Redesigning a nanobody against a DUF2809 domain-containing protein

The target, a DUF2809 domain-containing protein: MNRVALGFVLAMAYNSSILIFSKGLSGNLGAIDPLFSPNGCIGVLLWGLAYLALARSYADAPAVALVFALEKLFYGCHWLLWLKDHGGQLAEIRAADPLAGFFYSTYGSGDLVFMVFFGWVAWQHRHPKQANTSS

The starting nanobody, numbered sequentially along its chain: EVQLVESGGGLVQPGGSLRLSCAASGYTDRKPFDGWYRQAPGKGREFVAAIIDPDLTLYADSVKGRFTISRDNSKNTVYLQMNSLRAEDTAVYYCAARSNSPFGPTYWGQGTQVTVSS

Structure prediction before any mutation:
Amino acid sequence: MNRVALGFVLAMAYNSSILIFSKGLSGNLGAIDPLFSPNGCIGVLLWGLAYLALARSYADAPAVALVFALEKLFYGCHWLLWLKDHGGQLAEIRAADPLAGFFYSTYGSGDLVFMVFFGWVAWQHRHPKQANTSS
Amino acid sequence: EVQLVESGGGLVQPGGSLRLSCAASGYTDRKPFDGWYRQAPGKGREFVAAIIDPDLTLYADSVKGRFTISRDNSKNTVYLQMNSLRAEDTAVYYCAARSNSPFGPTYWGQGTQVTVSS
Repeated sequence: MNRVALGFVLAMAYNSSILIFSKGLSGNLGAIDPLFSPNGCIGVLLWGLAYLALARSYADAPAVALVFALEKLFYGCHWLLWLKDHGGQLAEIRAADPLAGFFYSTYGSGDLVFMVFFGWVAWQHRHPKQANTSS
Repeated sequence: EVQLVESGGGLVQPGGSLRLSCAASGYTDRKPFDGWYRQAPGKGREFVAAIIDPDLTLYADSVKGRFTISRDNSKNTVYLQMNSLRAEDTAVYYCAARSNSPFGPTYWGQGTQVTVSS
């Protein structure tokens, strides 16, 4: 598996870790921010499956990689705004629910890293490569 | 300046109840953090309960099921209903407030004594 494909698999694994932080979709994440309701967490898992699905075909679909970059940008920006508006409560969140506290302290930083990765993939493959036309 | 005034402390028998109140003034624009901490003699200050936006209540494990935090936004007052009190709940109880900013100051009340003794 080449290094770019590994990046897509790592992004899927990153998204899948929400199952740990949401305690199997039963925890406090959605109560803290509705973006991570159980349905929101299922959406995060589905994005992770989409990354895996593109792991071996990213060169043929750079527009999809750009969509992944934009999706990660959305979560990164949402996280920064949440920190601006609610970051003063992290100490109490961590005291009451250490997993949720850690999640809200860090999740957007990883999303921004993967935003750069997906954007780089989209840029590197922005010019379509022609399939071999000889039979 | 933010000012916090606690009331409702006292002496109570084990199994009894108390309700603490914390009235806040001086906030201008953002929904403040509201929480309760306590400090027993010879121990550090420990977290008890908090309300965080958008109205999530959080409790320390030692008080879950016995204490209830609530807020009356019209009076800018936070309450701590303490039921089934135990000797280990004996402490000075402090309310705390801060803006939602992670860099803002924390404001503390003067504390109210709660003593659980037969």

All structures and effects on binding here are computed, not measured.

1. The first design makes two changes to the binder, F33L and P102L. F33, in CDR1, rests against target Q89 and E92, while P102, in CDR3, lies on target G87. This variant is predicted to be a much stronger binder than the starting nanobody, and both changes are kept. L33 retains only the E92 contact, L102 still covers G87, and binder L58 now reaches E92 too. Less bulk at 33 or a more flexible CDR3 may help the binder settle in.

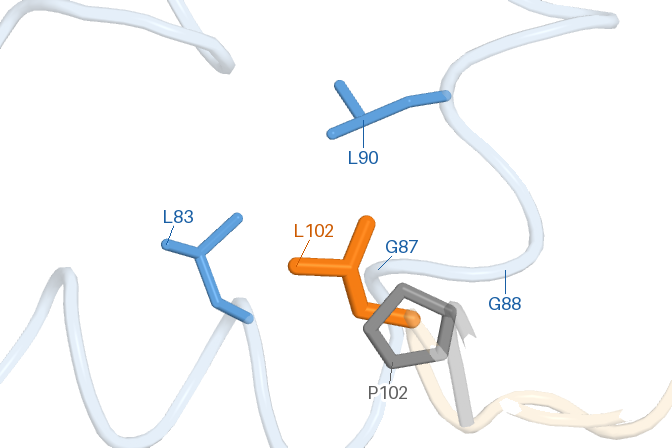
P102L near target L83, G87, G88 and L90, with the old side chain gray, the new one orange and target residues blue. These views use one predicted model apiece and draw its polar contacts as dashes; only those that persist from model to model count as bonds in the text.

2. Next come L33T, D34L and S101Y. L33 touches target E92, D34 has no stable partner on the target, and S101 shares a backbone hydrogen bond with target G88. With these changes, the binder ends up binding better in the prediction, and all three carry forward. T33 stays on E92, L34 makes no lasting contact, and Y101 only brushes target K84, D85 and G88. The benefit may be indirect: binder N100 gains contact with target Q89, and binder R98 settles against E92 while losing its hydrogen bond to G88.

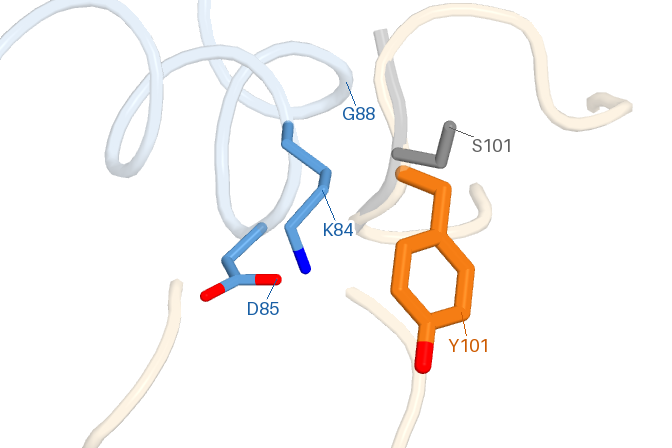
S101Y beside target K84, D85 and G88.

3. This design combines T33L, D53E and Y59L. T33 sits on target E92, D53 hydrogen-bonds to target H86, and Y59 grazes target A96. In predicted binding, the advantage goes to the best design so far. Each replacement keeps its predecessor's contacts, but binder R98 and N100 lose their packing against target E92 and Q89, respectively. A looser CDR3 fit could explain the decline.

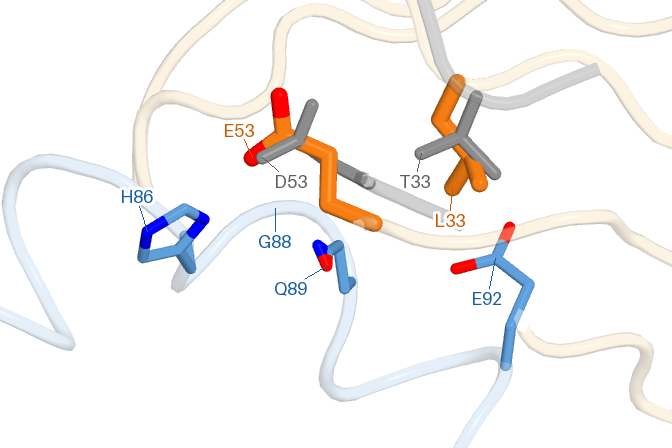
D53E and T33L with target H86, G88, Q89 and E92.

4. Now the changes are L56F, Y59H and R98K. L56 lies against target A31 and I32, Y59 skims target A96, and R98 touches target G88 and forms a salt bridge with target E92. The binder is now expected to bind far less readily, and the changes are dropped. It cannot be placed reliably on the target, so its contacts are unknown. Lysine keeps the charge but lacks arginine's reach and flat hydrogen-bonding tip, and phenylalanine may crowd A31 and I32; either could be responsible.

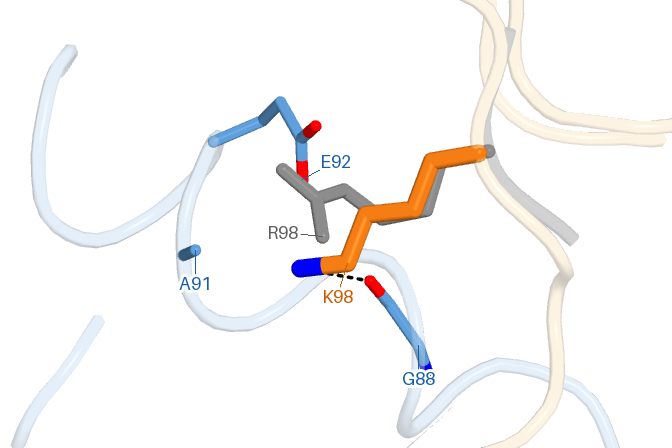
R98K near target G88, A91 and E92.

5. R30D and L56G alter an arginine that hydrogen-bonds to the backbone of target D85 and the leucine covering target A31 and I32. This variant is a weaker predicted binder than the best design so far. Neither new residue holds on to the target, and binder I52 loses touch with target I93. Glycine has no side chain to cover the hydrophobic patch, which is a likely cost, though an aspartate near the acidic D85 may also hurt.

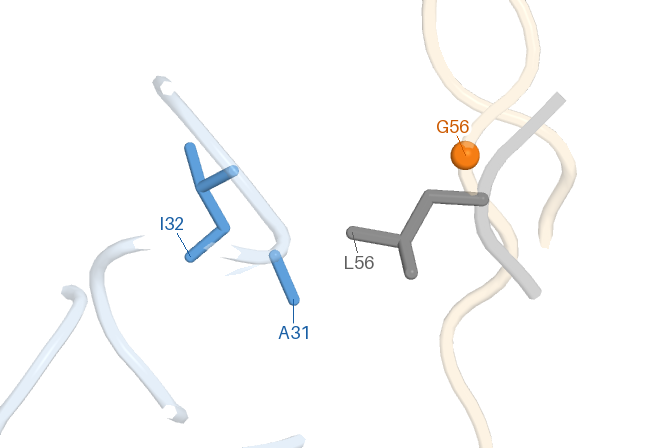
L56G beside target A31 and I32.

6. The next design brings R30W, A50E and L58H. R30 bonds to the backbone of target D85, A50 sits against target E92, and L58 spans target E92, I93 and A96. The binder ends up with far worse predicted binding, so none is kept. No dependable binding arrangement emerges. Plausibly, glutamate at 50 crowds and repels E92, while histidine at 58 is too polar for I93 and A96.

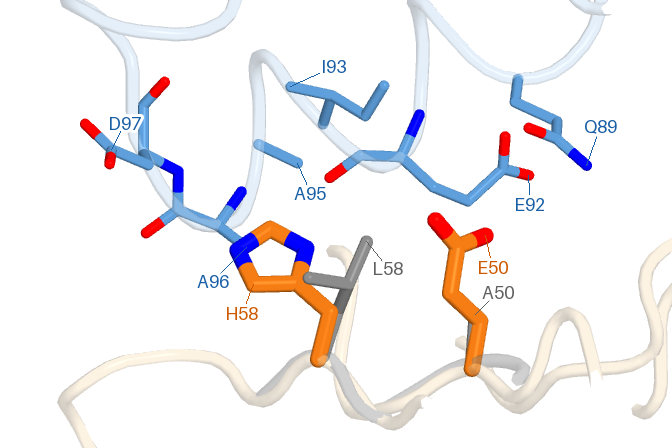
L58H and A50E, overlaid on the earlier design's pose, near target Q89, E92, I93 and A96.

7. T57P in CDR2 joins G104A and P105E in CDR3. None of the original residues touches the target consistently. Against the best design so far, the predicted advantage goes to the variant, and all three changes are adopted. The new residues make no steady contact either, but binder L102 gains a backbone hydrogen bond with target K84. Binder R98 also regains its hydrogen bond to target G88, losing its packing on target E92 but keeping the salt bridge. The changes may work by adjusting loop shape.

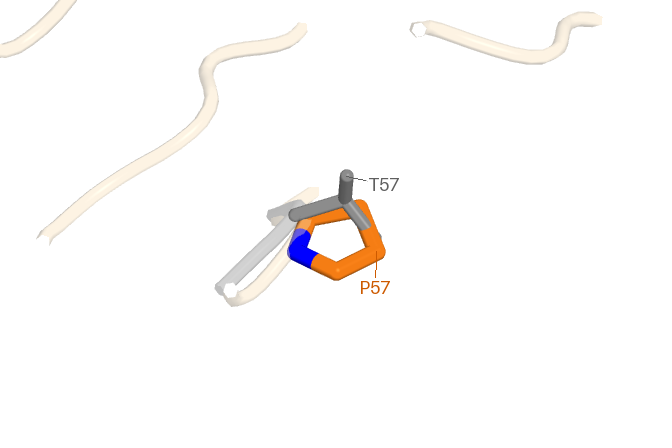
T57P, with no target residue close enough to draw.

8. Here the changes are P32T, D53A and S99K. P32 has no regular target contact, D53 leans on target H86, and S99 only grazes target G88. The binder is predicted to bind about as before, so the best design so far stands. A53 trades H86 for a light touch on target Q89, K99 still grazes G88, and binder T33 gains a hydrogen bond to Q89. The H86 contact seems dispensable, unless that new bond offsets its loss.

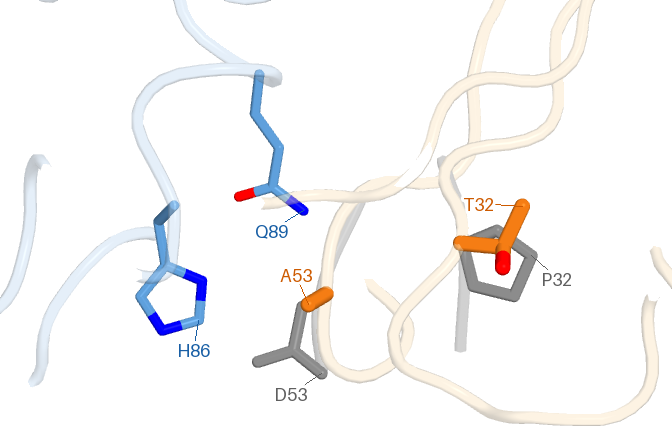
D53A and P32T with target H86 and Q89.

9. This design carries T33Y, D53M and R98H. T33 touches target E92, D53 touches target H86, and R98 links the backbone of target G88 to the charged side chain of E92. The variant is computed to be a much weaker binder than the best design so far. Yet Y33 hydrogen-bonds to target D85 and H86, M53 stays on H86, and H98 hydrogen-bonds to G88 and E92. What disappears is the salt bridge, along with the contacts from binder N100 to target Q89 and binder L102 to target K84. Histidine is mostly neutral, and the added hydrogen bonds apparently cannot cover these losses.

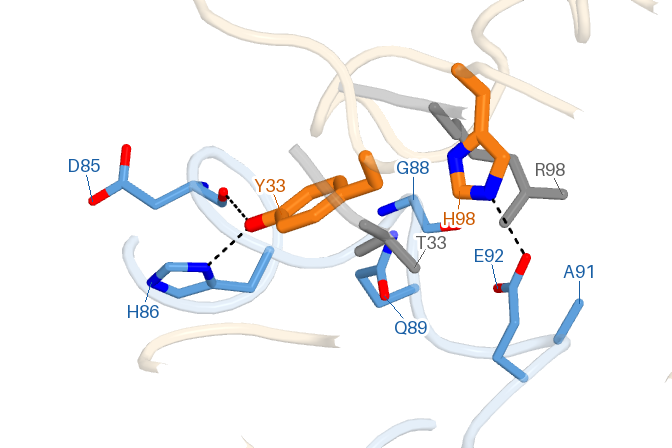
R98H and T33Y among target D85, H86, G88, Q89 and E92.

10. L56R, R98Y and L102F come next. L56 covers target A31 and I32, R98 pairs with target E92 and G88, and L102 meets target K84 and G87. In the prediction, the binder ends up binding far worse, and the set is discarded. Its placement is too uncertain to read contacts from. Tyrosine cannot supply the salt bridge, and arginine puts a charge on a hydrophobic patch, so both are reasonable suspects.

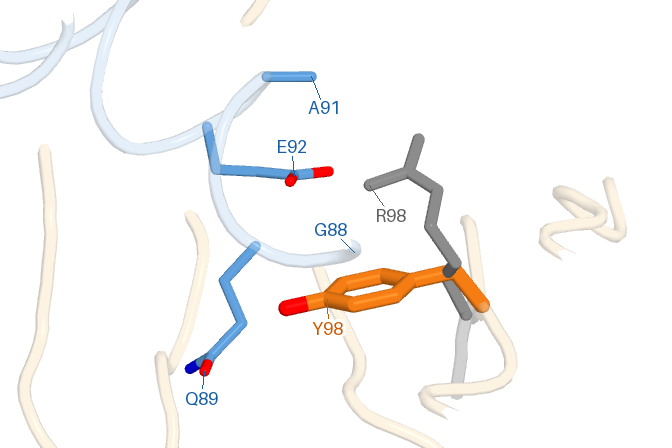
R98Y near target G88, Q89, A91 and E92.

11. Another design makes I52L, L56K and N100F. I52 touches target Q89 and I93, and L56 touches target A31 and I32. N100 rests on Q89 while its backbone hydrogen-bonds with target H86, G87 and G88. Predicted binding favors the best design so far by a wide margin. L52 keeps its partners, but K56 merely brushes A31. F100 shifts to target D85, giving up H86 and Q89, and binder L102 loses its bond to target K84. An uncovered hydrophobic patch and a disturbed CDR3 probably both contribute.

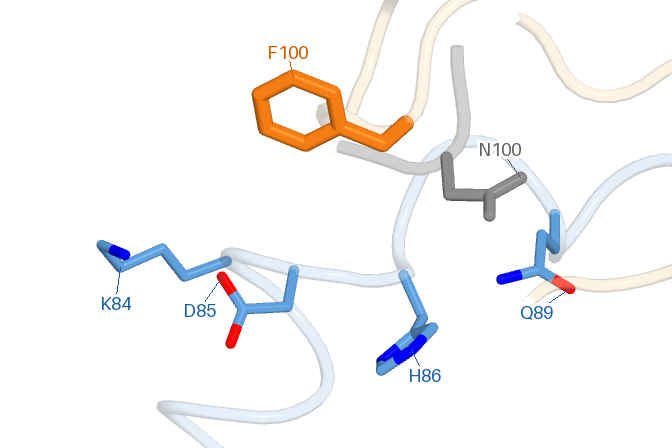
N100F with target K84, D85, H86 and Q89.

12. The changes here are L58H, S99W and L102M. L58 lies across target E92, I93 and A96, S99 skims target G88, and L102 contacts target K84 and G87. The modelled binder now binds far less readily, so nothing carries forward. There is no trustworthy complex to inspect. L58H also appeared in design 6, which casts suspicion on it, although a bulky tryptophan near G88 could be disruptive too.

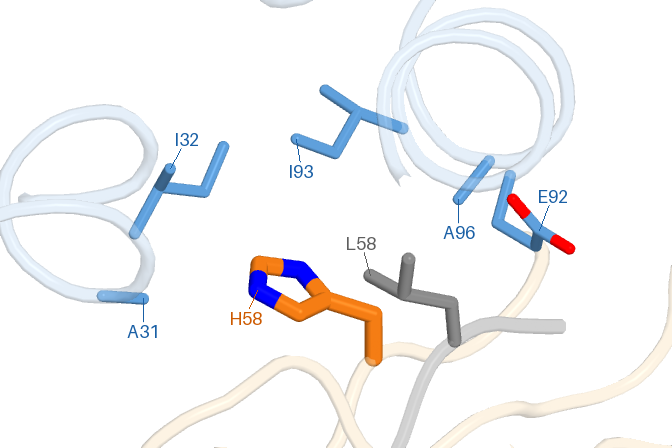
L58H near target A31, I32, E92, I93 and A96.

13. T28I and P32T both fall in CDR1, at positions without lasting target contact. The variant is predicted to be about as effective a binder as the best design so far, which stays in place. Neither new residue engages the target, and binder T33 slips off target E92. These positions appear tolerant, and T33's contact may matter little.

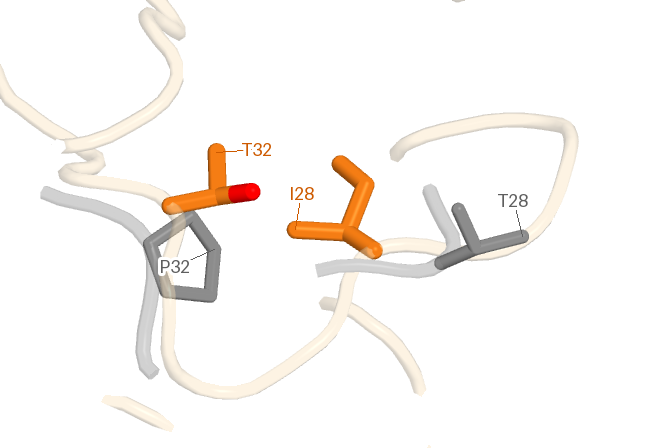
T28I and P32T, with no target residue near enough to show.

14. L58V is paired with N100H. L58 reaches target E92, I93 and A96, and N100 follows the target from H86 to Q89. The binder ends up with worse computed binding, and both changes are dropped. V58 reaches only A96. Like phenylalanine before it, H100 touches target D85 and loses H86 and Q89. Binder D53 gains a hydrogen bond to Q89, but binder L102 loses its bond to target K84. Valine may be too short, and a ring at 100 may fit poorly.

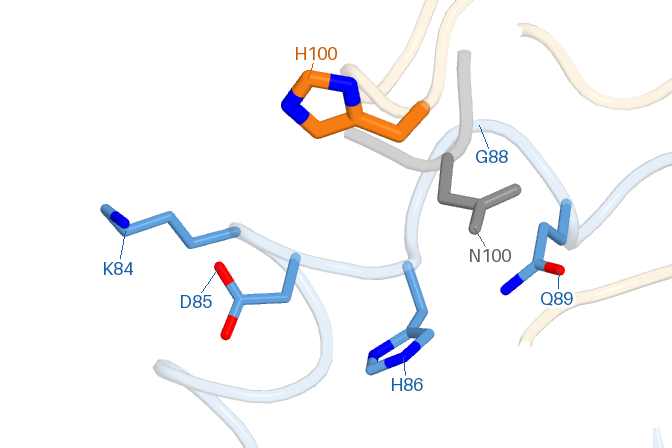
N100H beside target K84, D85, H86, G88 and Q89.

15. N100D and L102I are both in CDR3. N100 runs along target H86 to Q89, while L102 bonds to the backbone of target K84 and covers G87. The predicted advantage lies heavily with the best design so far. D100 keeps only its backbone bonds to G87 and G88, and I102 adds contact with target L90 but loses K84. Hydrogen bonds from binder Y37 to target E92 and binder Y101 to G88 also vanish. A negative charge near this acidic surface, or isoleucine's branching close to the backbone, may push the loop out of place.

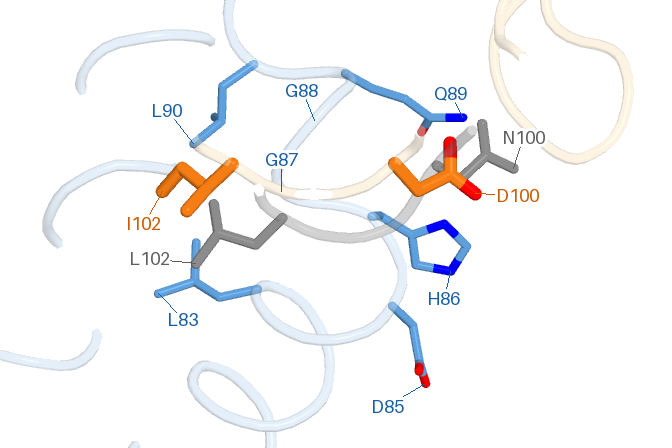
N100D and L102I with target D85, H86, G87, G88, Q89 and L90.

The overall best is design 7, which carries F33T, D34L, T57P, S101Y, P102L, G104A and P105E. It is predicted to bind far better than the starting nanobody, and its interface is modelled with confidence.

Its sequence: EVQLVESGGGLVQPGGSLRLSCAASGYTDRKPTLGWYRQAPGKGREFVAAIIDPDLPLYADSVKGRFTISRDNSKNTVYLQMNSLRAEDTAVYYCAARSNYLFAETYWGQGTQVTVSS

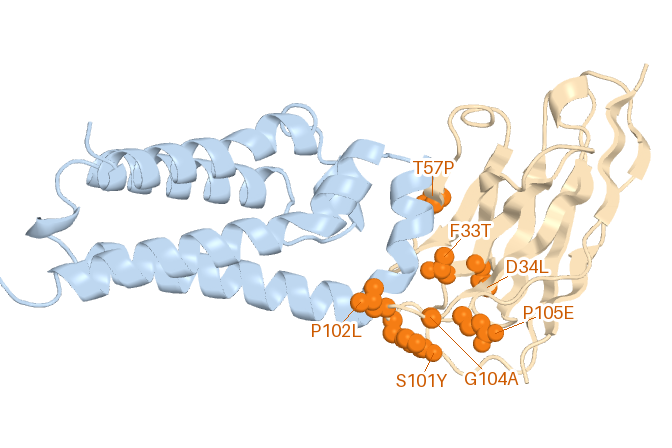
The final complex, with the target pale blue, the binder pale orange and side chains that differ from the start as orange spheres.

So what does this target want? The predictions favor a binder that surrounds target E92, with arginine at 98 for the salt bridge, Y37 for a hydrogen bond, and F47 and a small A50 alongside. They favor hydrophobic side chains in CDR2: I52 on target Q89 and I93, L56 on target A31 and I32, and L58 on target I93 and A96. In CDR3, a compact, neutral N100, followed by Y101 and L102, lets the binder's backbone pair with that of target K84 and H86 to G88. A modest side chain such as threonine seems to suit binder position 33.

Because the changes came in groups, blame for any one is an inference. Still, the predictions argue against replacing binder R98, trading L56 or L58 for shorter, aromatic or charged residues, putting a ring at 100, or adding negative charge at 50 or 100. They favor preserving that core and exploring nearby loop positions, even those that do not touch the target.